Interviewer: How does a small helical binder grip a surface where charged groups, exposed backbone and greasy side chains lie close together? The target is the ribonuclease E inhibitor RraB from an unclassified Nocardioides.

Target sequence: MPIERPRPPQRPFDTGHAGDDEQLTQMSEQRHLVTPRRWTHFLFFPDEAVAHAVGAERGVEWQIDVLATPDSSGWTLQLTRDAVQVSALAVKQARADFTVLAQSRGGEYDGWRAWL

Starting 66-residue binder: MTDKEKFKLILKAFEIAFAKGKISKKESEKEKNELRQMFNTSDNPKGKKMLTKIYMEKVEEYAARQ

Modelled complex:
């Protein structure tokens, strides 16, 4: 019975990062992207002083936490903001910004978590 | 066993812990969602290995309660 045909599939999230796209898809399916969330980003540095210095540069806007990694290989800088609308654009922009920030000081961007 | 395989097993272990009454549905979903987010958004193999170690220990602790 040929009735109205399915619409073309919508594009998946397109942040340029497959893991972010997968995560945004899962959160969207669970309706976790509807409300603003507390949002934490993880930056790794080998040197504790560098992690603190980078955090201090962002301390006006972000809550800063610096924690030793469990294997003692370095230090995780956590940058947290409240009430963020987590979106593909926000994720893409944050990854780009924090990757540059981390790499400029010998570190790495290591992902994010939205608090549910 | 790869870190991705461990990740999937840990998610299943949280489901089992809920099914056995060791954690609430809310606690199970919270732990699984946190792990998924951090695992999926990390590009760091060493970080992924640390996450699976941490969350395996967490689920084992929940399973041992009572």
């Amino acid at each position: 019975m040929p009735i109205e045909r399915p619409r073309p599939p919508q594009r998946p999230f397109d942040t340029g990062h497959a893991g972010d796209d997968e995560q945004l898809t899962q959160m969207s399916e669970q309706r976790h992207l509807v409300t603003p969330r507390r949002w934490t980003h993880f930056l790794f540095f080998p040197d504790e002083a560098v992690a603190h210095a980078v955090g201090a540069e962002r301390g006006v806007e972000w809550q800063i936490d610096v924690l030793a990694t469990p294997d003692s290989s370095g230090w995780t800088l956590q940058l947290t903001r409240d009430a963020v609308q987590v979106s593909a654009l926000a994720v893409k922009q944050a990854r780009a910004d924090f990757t540059v920030l981390a790499q400029s000081r010998g570190g790495e961007y290591d992902g994010w978590r939205a608090w549910l | 066993m790869t870190d991705k395989e461990k990740f999937k097993l840990i998610l299943k272990a949280f489901e089992i812990a809920f099914a056995k009454g060791k954690i609430s549905k809310k606690e199970s979903e919270k732990e699984k969602n946190e792990l998924r987010q951090m695992f999926n958004t990390s590009d760091n193999p060493k970080g992924k290995k640390m996450l699976t170690k941490i969350y395996m220990e967490k689920v084992e602790e929940y399973a041992a309660r009572q």

Designer: It has to match that mixed chemistry in both shape and charge. Every structure and binding outcome here is computed, not measured.

Interviewer: Label the binder mutant Met38 to Gln with Thr41 to Ile as a predicted gain, loss or neutral.

Designer: A large loss, with no reliable docking. On the second helix, Met38 rests against the target's Phe42 and Arg113, while Thr41 hydrogen-bonds to its Arg95 and Trp112 backbone. Gln is more polar and Ile lacks a hydroxyl, so either could be responsible.

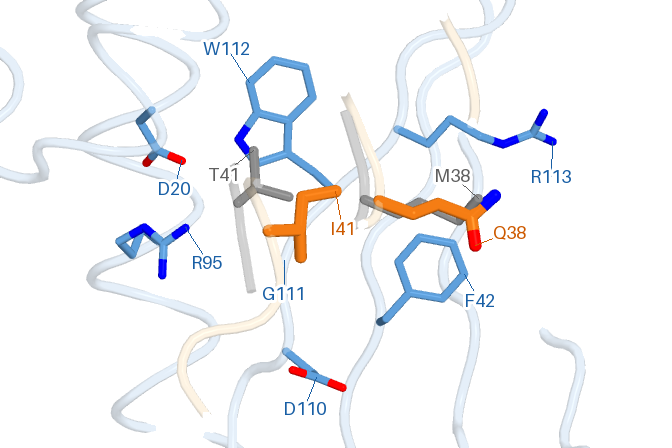
Thr41 to Ile and Met38 to Gln are overlaid on the earlier pose near Phe42, Arg95 and Trp112, with old side chains gray, new ones orange and target residues blue. These views use one predicted model apiece and draw its polar contacts as dashes; a bond that most other predictions lack is treated as absent in the text.

Interviewer: Is Glu34 to Leu with Met38 to Glu predicted to bind better, worse or the same?

Designer: Worse. The salt bridge to the target's Arg113 moves from position 34 to 38, and Leu34 hardly reaches that arginine. A carboxylate beside the target's Phe42 may be costly, but the replacements aren't separated.

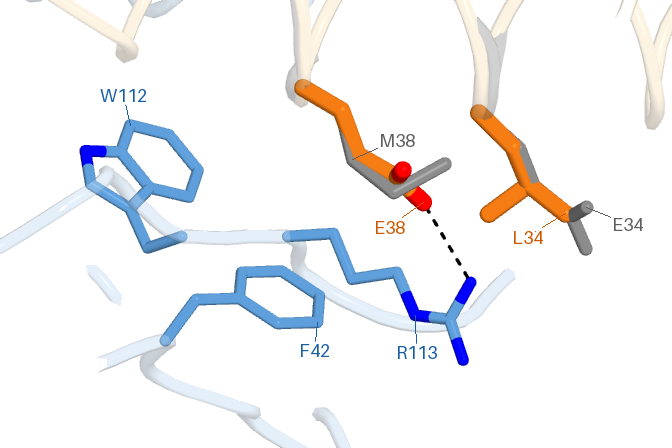
Met38 to Glu and Glu34 to Leu are shown with target Phe42, Trp112 and Arg113.

Interviewer: Is modelled binding worse or better with Thr41 to Asn and Asn44 to His?

Designer: Far worse, without a dependable pose. Thr41 fits against the target's Gln23, Gly111 and Trp112, where Asn may be the wrong shape. Loop residue Asn44 only grazes the target's Glu108 and Asp110, yet its replacement could also matter.

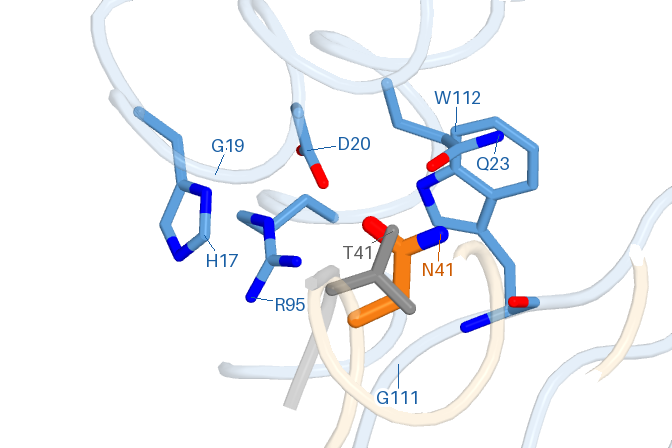
Thr41 to Asn is overlaid on the earlier pose near target Gln23, Arg95, Gly111 and Trp112.

Interviewer: Is it correct that Asn40 to Asp with Met50 to Phe outperforms the starting design in prediction?

Designer: No, it falls far short, and its placement is uncertain. Asn40 hydrogen-bonds to the target's Gln23, and Asp cannot donate as an amide does. Met50, on the third helix, lies against the target's Thr69 and Pro70, where a rigid ring might fit poorly.

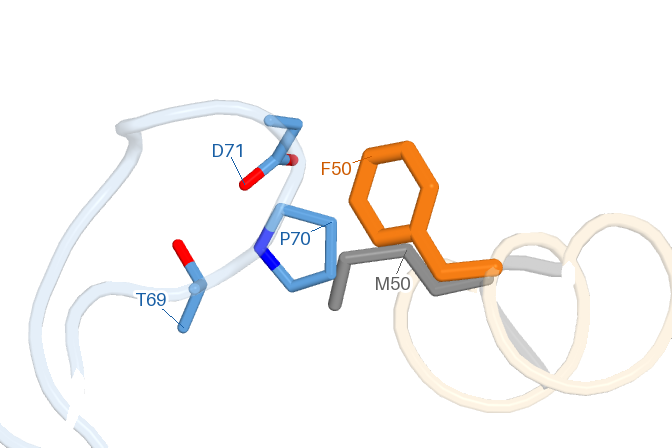
Met50 to Phe is overlaid on the earlier pose beside target Thr69, Pro70 and Asp71.

Interviewer: True or false: Asn44 to Ala would improve predicted binding.

Designer: False, it does far worse and yields no trustworthy complex. Asn44's faint contacts don't explain that. It may shape the binder's loop, which could also account for the mutant carrying His44.

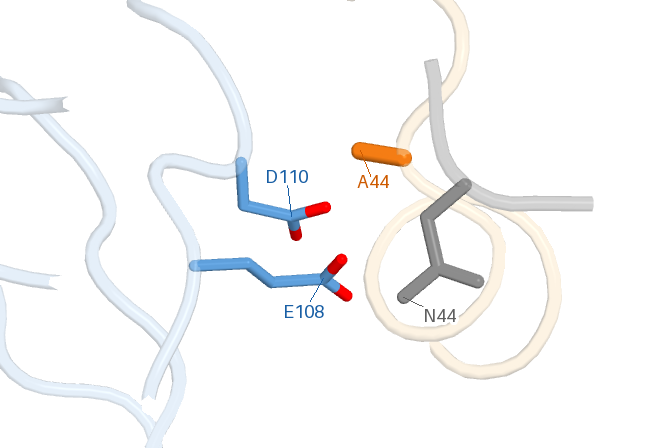
Asn44 to Ala is shown with target Glu108 and Asp110.

Interviewer: Is Glu34 to Ala a predicted gain, loss or neutral?

Designer: A gain, and it becomes the current lead. Ala gives up the salt bridge and scarcely meets the target's Arg113. Binder Asn40 settles against the target's Gln23, while binder Lys46 loses a hydrogen bond to its Ser73. The bridge seems dispensable, and Ala may help by favoring the helix.

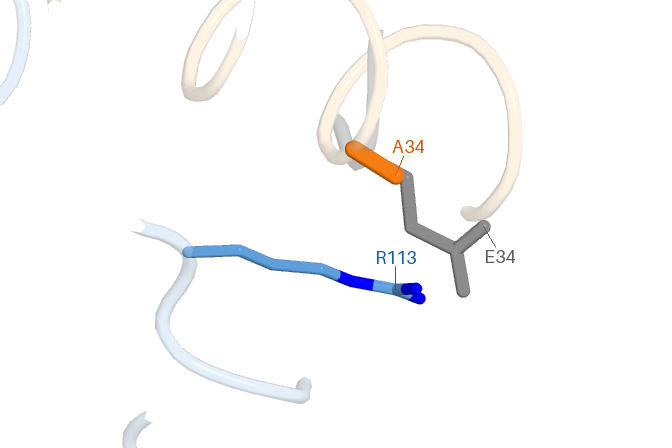
Glu34 to Ala is shown beside target Arg113.

Interviewer: Is Lys30 to Arg with Asp43 to Asn predicted to be better than the current lead, worse or the same?

Designer: Far worse. Neither residue at position 30 makes a lasting contact. In the loop, Asn43 keeps the hydrogen bond to the target's His17 but loses the salt bridge to its Arg95, making the missing charge the likelier cause.

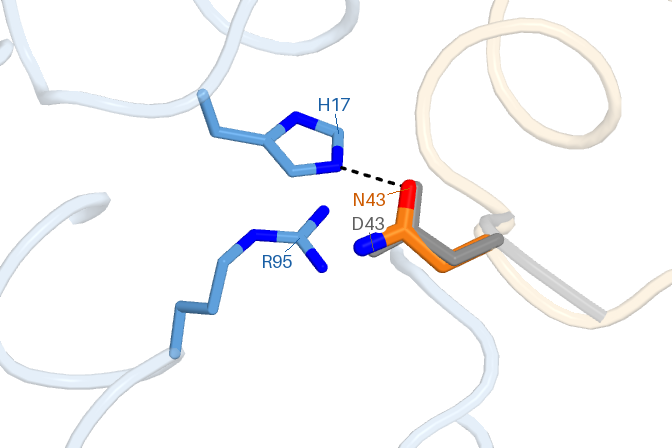
Asp43 to Asn is shown with target His17 and Arg95.

Interviewer: Is computed binding worse or better with Gln37 to Ile?

Designer: Far worse, with no convincing pose. Gln37, on the second helix, lies along the target's Arg113 and hydrogen-bonds to its Ala114 backbone. Ile cannot make that bond, and its branching near the backbone may crowd the target's strand.

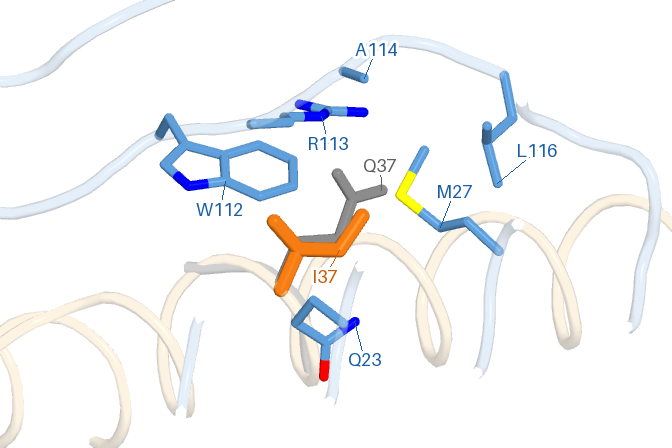
Gln37 to Ile is overlaid on the earlier pose near target Gln23, Arg113 and Ala114.

Interviewer: Is it correct that Gly47 to Arg outperforms the current lead in prediction?

Designer: Yes, and it is carried forward. Gly47, on the third helix, only brushes the target's Asp110. Arg reaches the target's Phe42 and Asp110, hydrogen-bonding to the latter's backbone. That apparently outweighs binder Ser42 losing its own hold on Asp110.

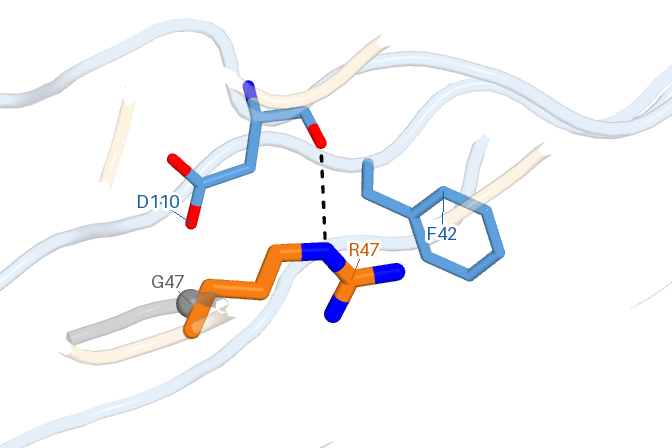
Gly47 to Arg is shown with target Phe42 and Asp110.

Interviewer: True or false: Lys30 to Glu with Gln37 to Gly would beat the current lead in predicted binding.

Designer: True, and both are kept. Glu30 just skims the target's Leu116. Gly37 surrenders the hydrogen bond to the target's Ala114 backbone, but binder Asn33 now makes one. Neither replacement alone can take the credit, though tolerating Gly suggests that Ile's trouble is shape more than a lost bond.

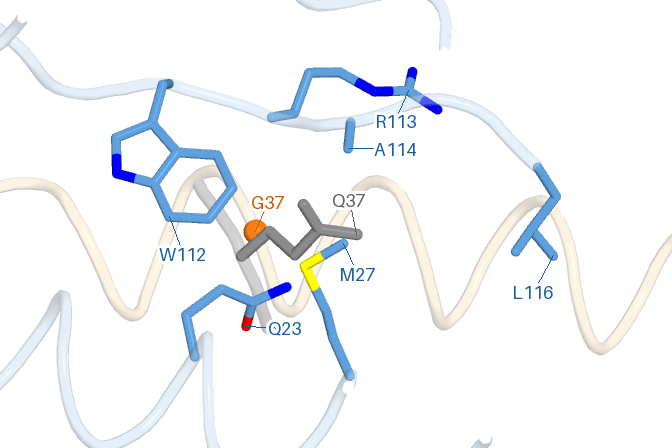
Gln37 to Gly is shown near target Gln23, Trp112, Arg113 and Ala114.

Interviewer: Label Asn33 to Arg as a predicted gain, loss or neutral.

Designer: A loss. Arg keeps contact with the target's Leu116 and reaches its His32, but drops the bond to its Ala114 backbone. The added contact seems too little compensation.

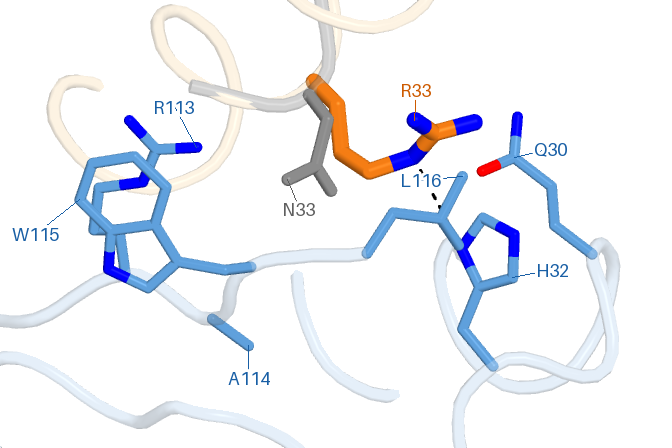
Asn33 to Arg is shown near target His32, Ala114 and Leu116.

Interviewer: Is Lys46 to Leu expected to bind better, worse or the same?

Designer: About the same, so the current lead stays. By now Lys46, on the third helix, is only loosely near the target's Asp71 and Ser73. Leu makes no persistent contact, and there seems little to lose.

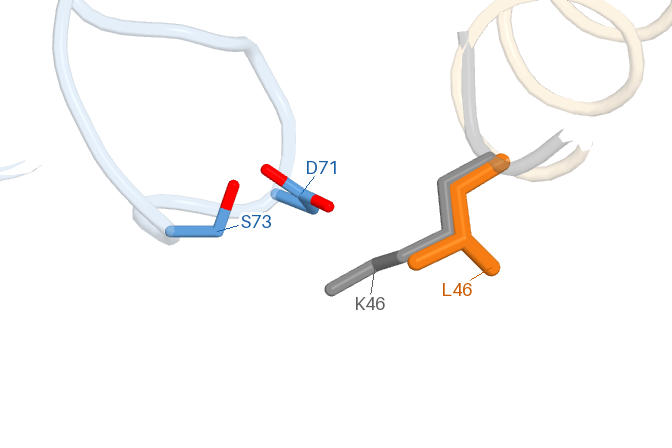
Lys46 to Leu is shown with target Asp71 and Ser73.

Interviewer: Is modelled binding worse or better with Asn40 to Glu?

Designer: Worse. Glu lies against the target's Gly19 and Glu22 and loses the hydrogen bond to its Gln23. An acid probably sits badly beside Glu22, consistent with the mutant carrying Asp40.

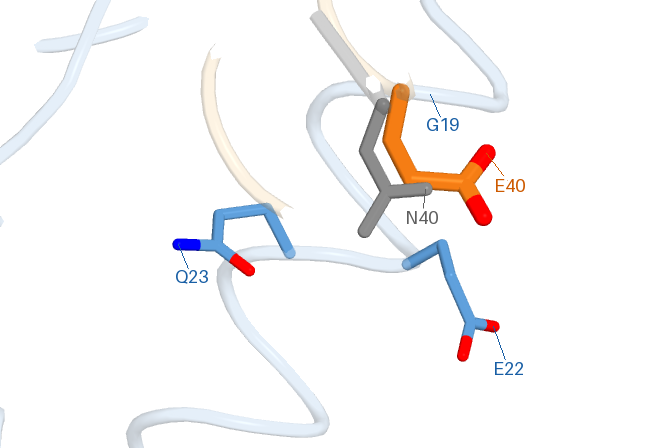
Asn40 to Glu is shown with target Gly19, Glu22 and Gln23.

Interviewer: Does Glu29 to His with Asn33 to Phe outperform the current lead in prediction?

Designer: No, it is on par and isn't kept. Glu29 is at the fringe, whereas His29 hydrogen-bonds to the target's His32 and leans on its Leu116. Phe33 spreads over the target's Met27, His32, Ala114, Trp115 and Leu116 but forfeits the backbone bond. The new contacts may simply offset that loss.

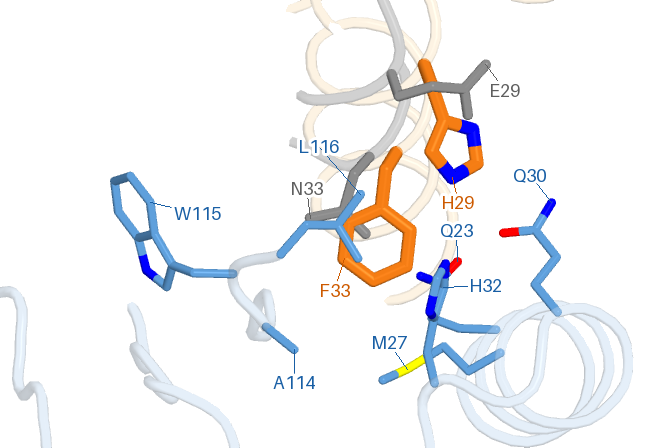
Asn33 to Phe and Glu29 to His are shown near target Met27, His32, Trp115 and Leu116.

Interviewer: True or false: Glu30 to Arg with Arg47 to Met would improve predicted binding.

Designer: False, it underperforms. Position 30 stays marginal, while Met47 loses Arg's hold on the target's Phe42 and Asp110. That is the likelier cause, and it suggests a long side chain alone is insufficient.

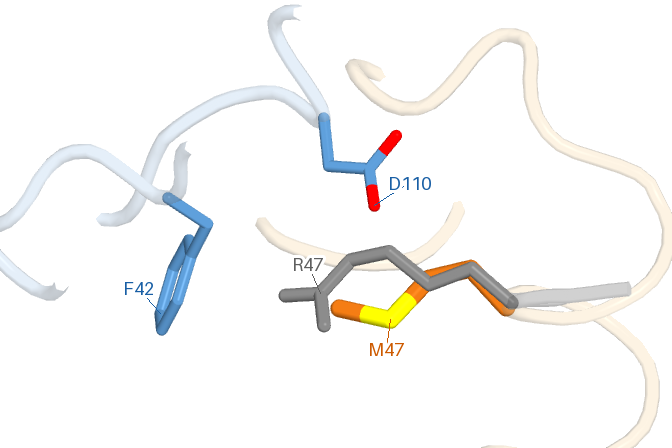
Arg47 to Met is shown with target Phe42 and Asp110.

Interviewer: Is Met38 to Trp with Met50 to Val a predicted gain, loss or neutral?

Designer: A loss. Trp38 still meets the target's Phe42, trades its Arg113 for Thr76, and hydrogen-bonds to its Asp110 backbone. Binder Arg47 loses its Phe42 contact and backbone bond, so the ring may be displacing it. Val50 touches the target's Pro70 and Asp71, and its share is unclear.

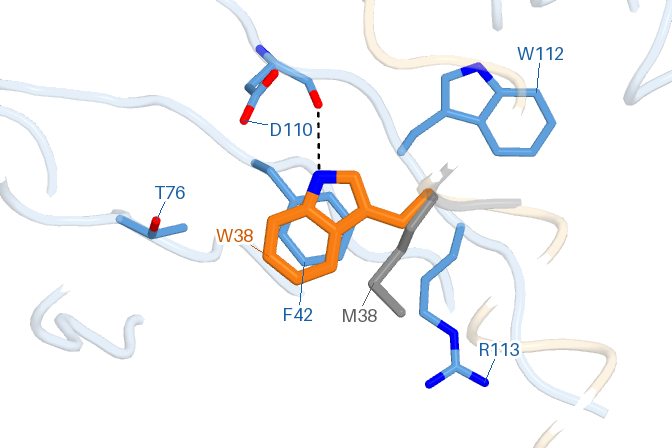
Met38 to Trp is shown near target Phe42, Thr76, Asp110 and Arg113.

Interviewer: Which design comes out best overall?

Designer: The one combining Lys30 to Glu, Glu34 to Ala, Gln37 to Gly and Gly47 to Arg. It is predicted to bind far better than the start, with a confidently modelled interface.

Final binder: MTDKEKFKLILKAFEIAFAKGKISKKESEEEKNALRGMFNTSDNPKRKKMLTKIYMEKVEEYAARQ

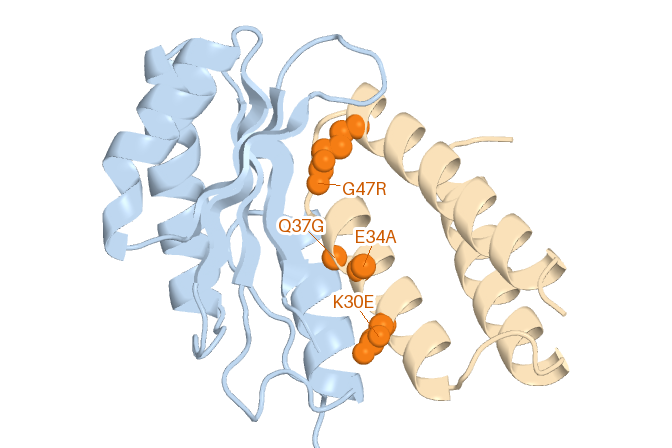
The final complex shows the target in pale blue, the binder in pale orange and side chains that differ from the start as orange spheres.

Interviewer: What does this target want from a binder?

Designer: The predictions favor hydrogen bonds to its exposed backbone, made by binder Asn33 to Ala114, Thr41 to Trp112 and Arg47 to Asp110. They favor an acid at binder position 43 for the target's His17 and Arg95, and a neutral amide at 40 for its Gln23. Flexible Met at 38 and 50 covers the target's Phe42 and Pro70, although neither is changed alone. Small residues suit binder positions 34 and 37, Asn44 is worth preserving, and 46 appears tolerant. The things to avoid are an acid at 40, branched bulk at 37, and large side chains that add contact at the expense of an existing backbone bond.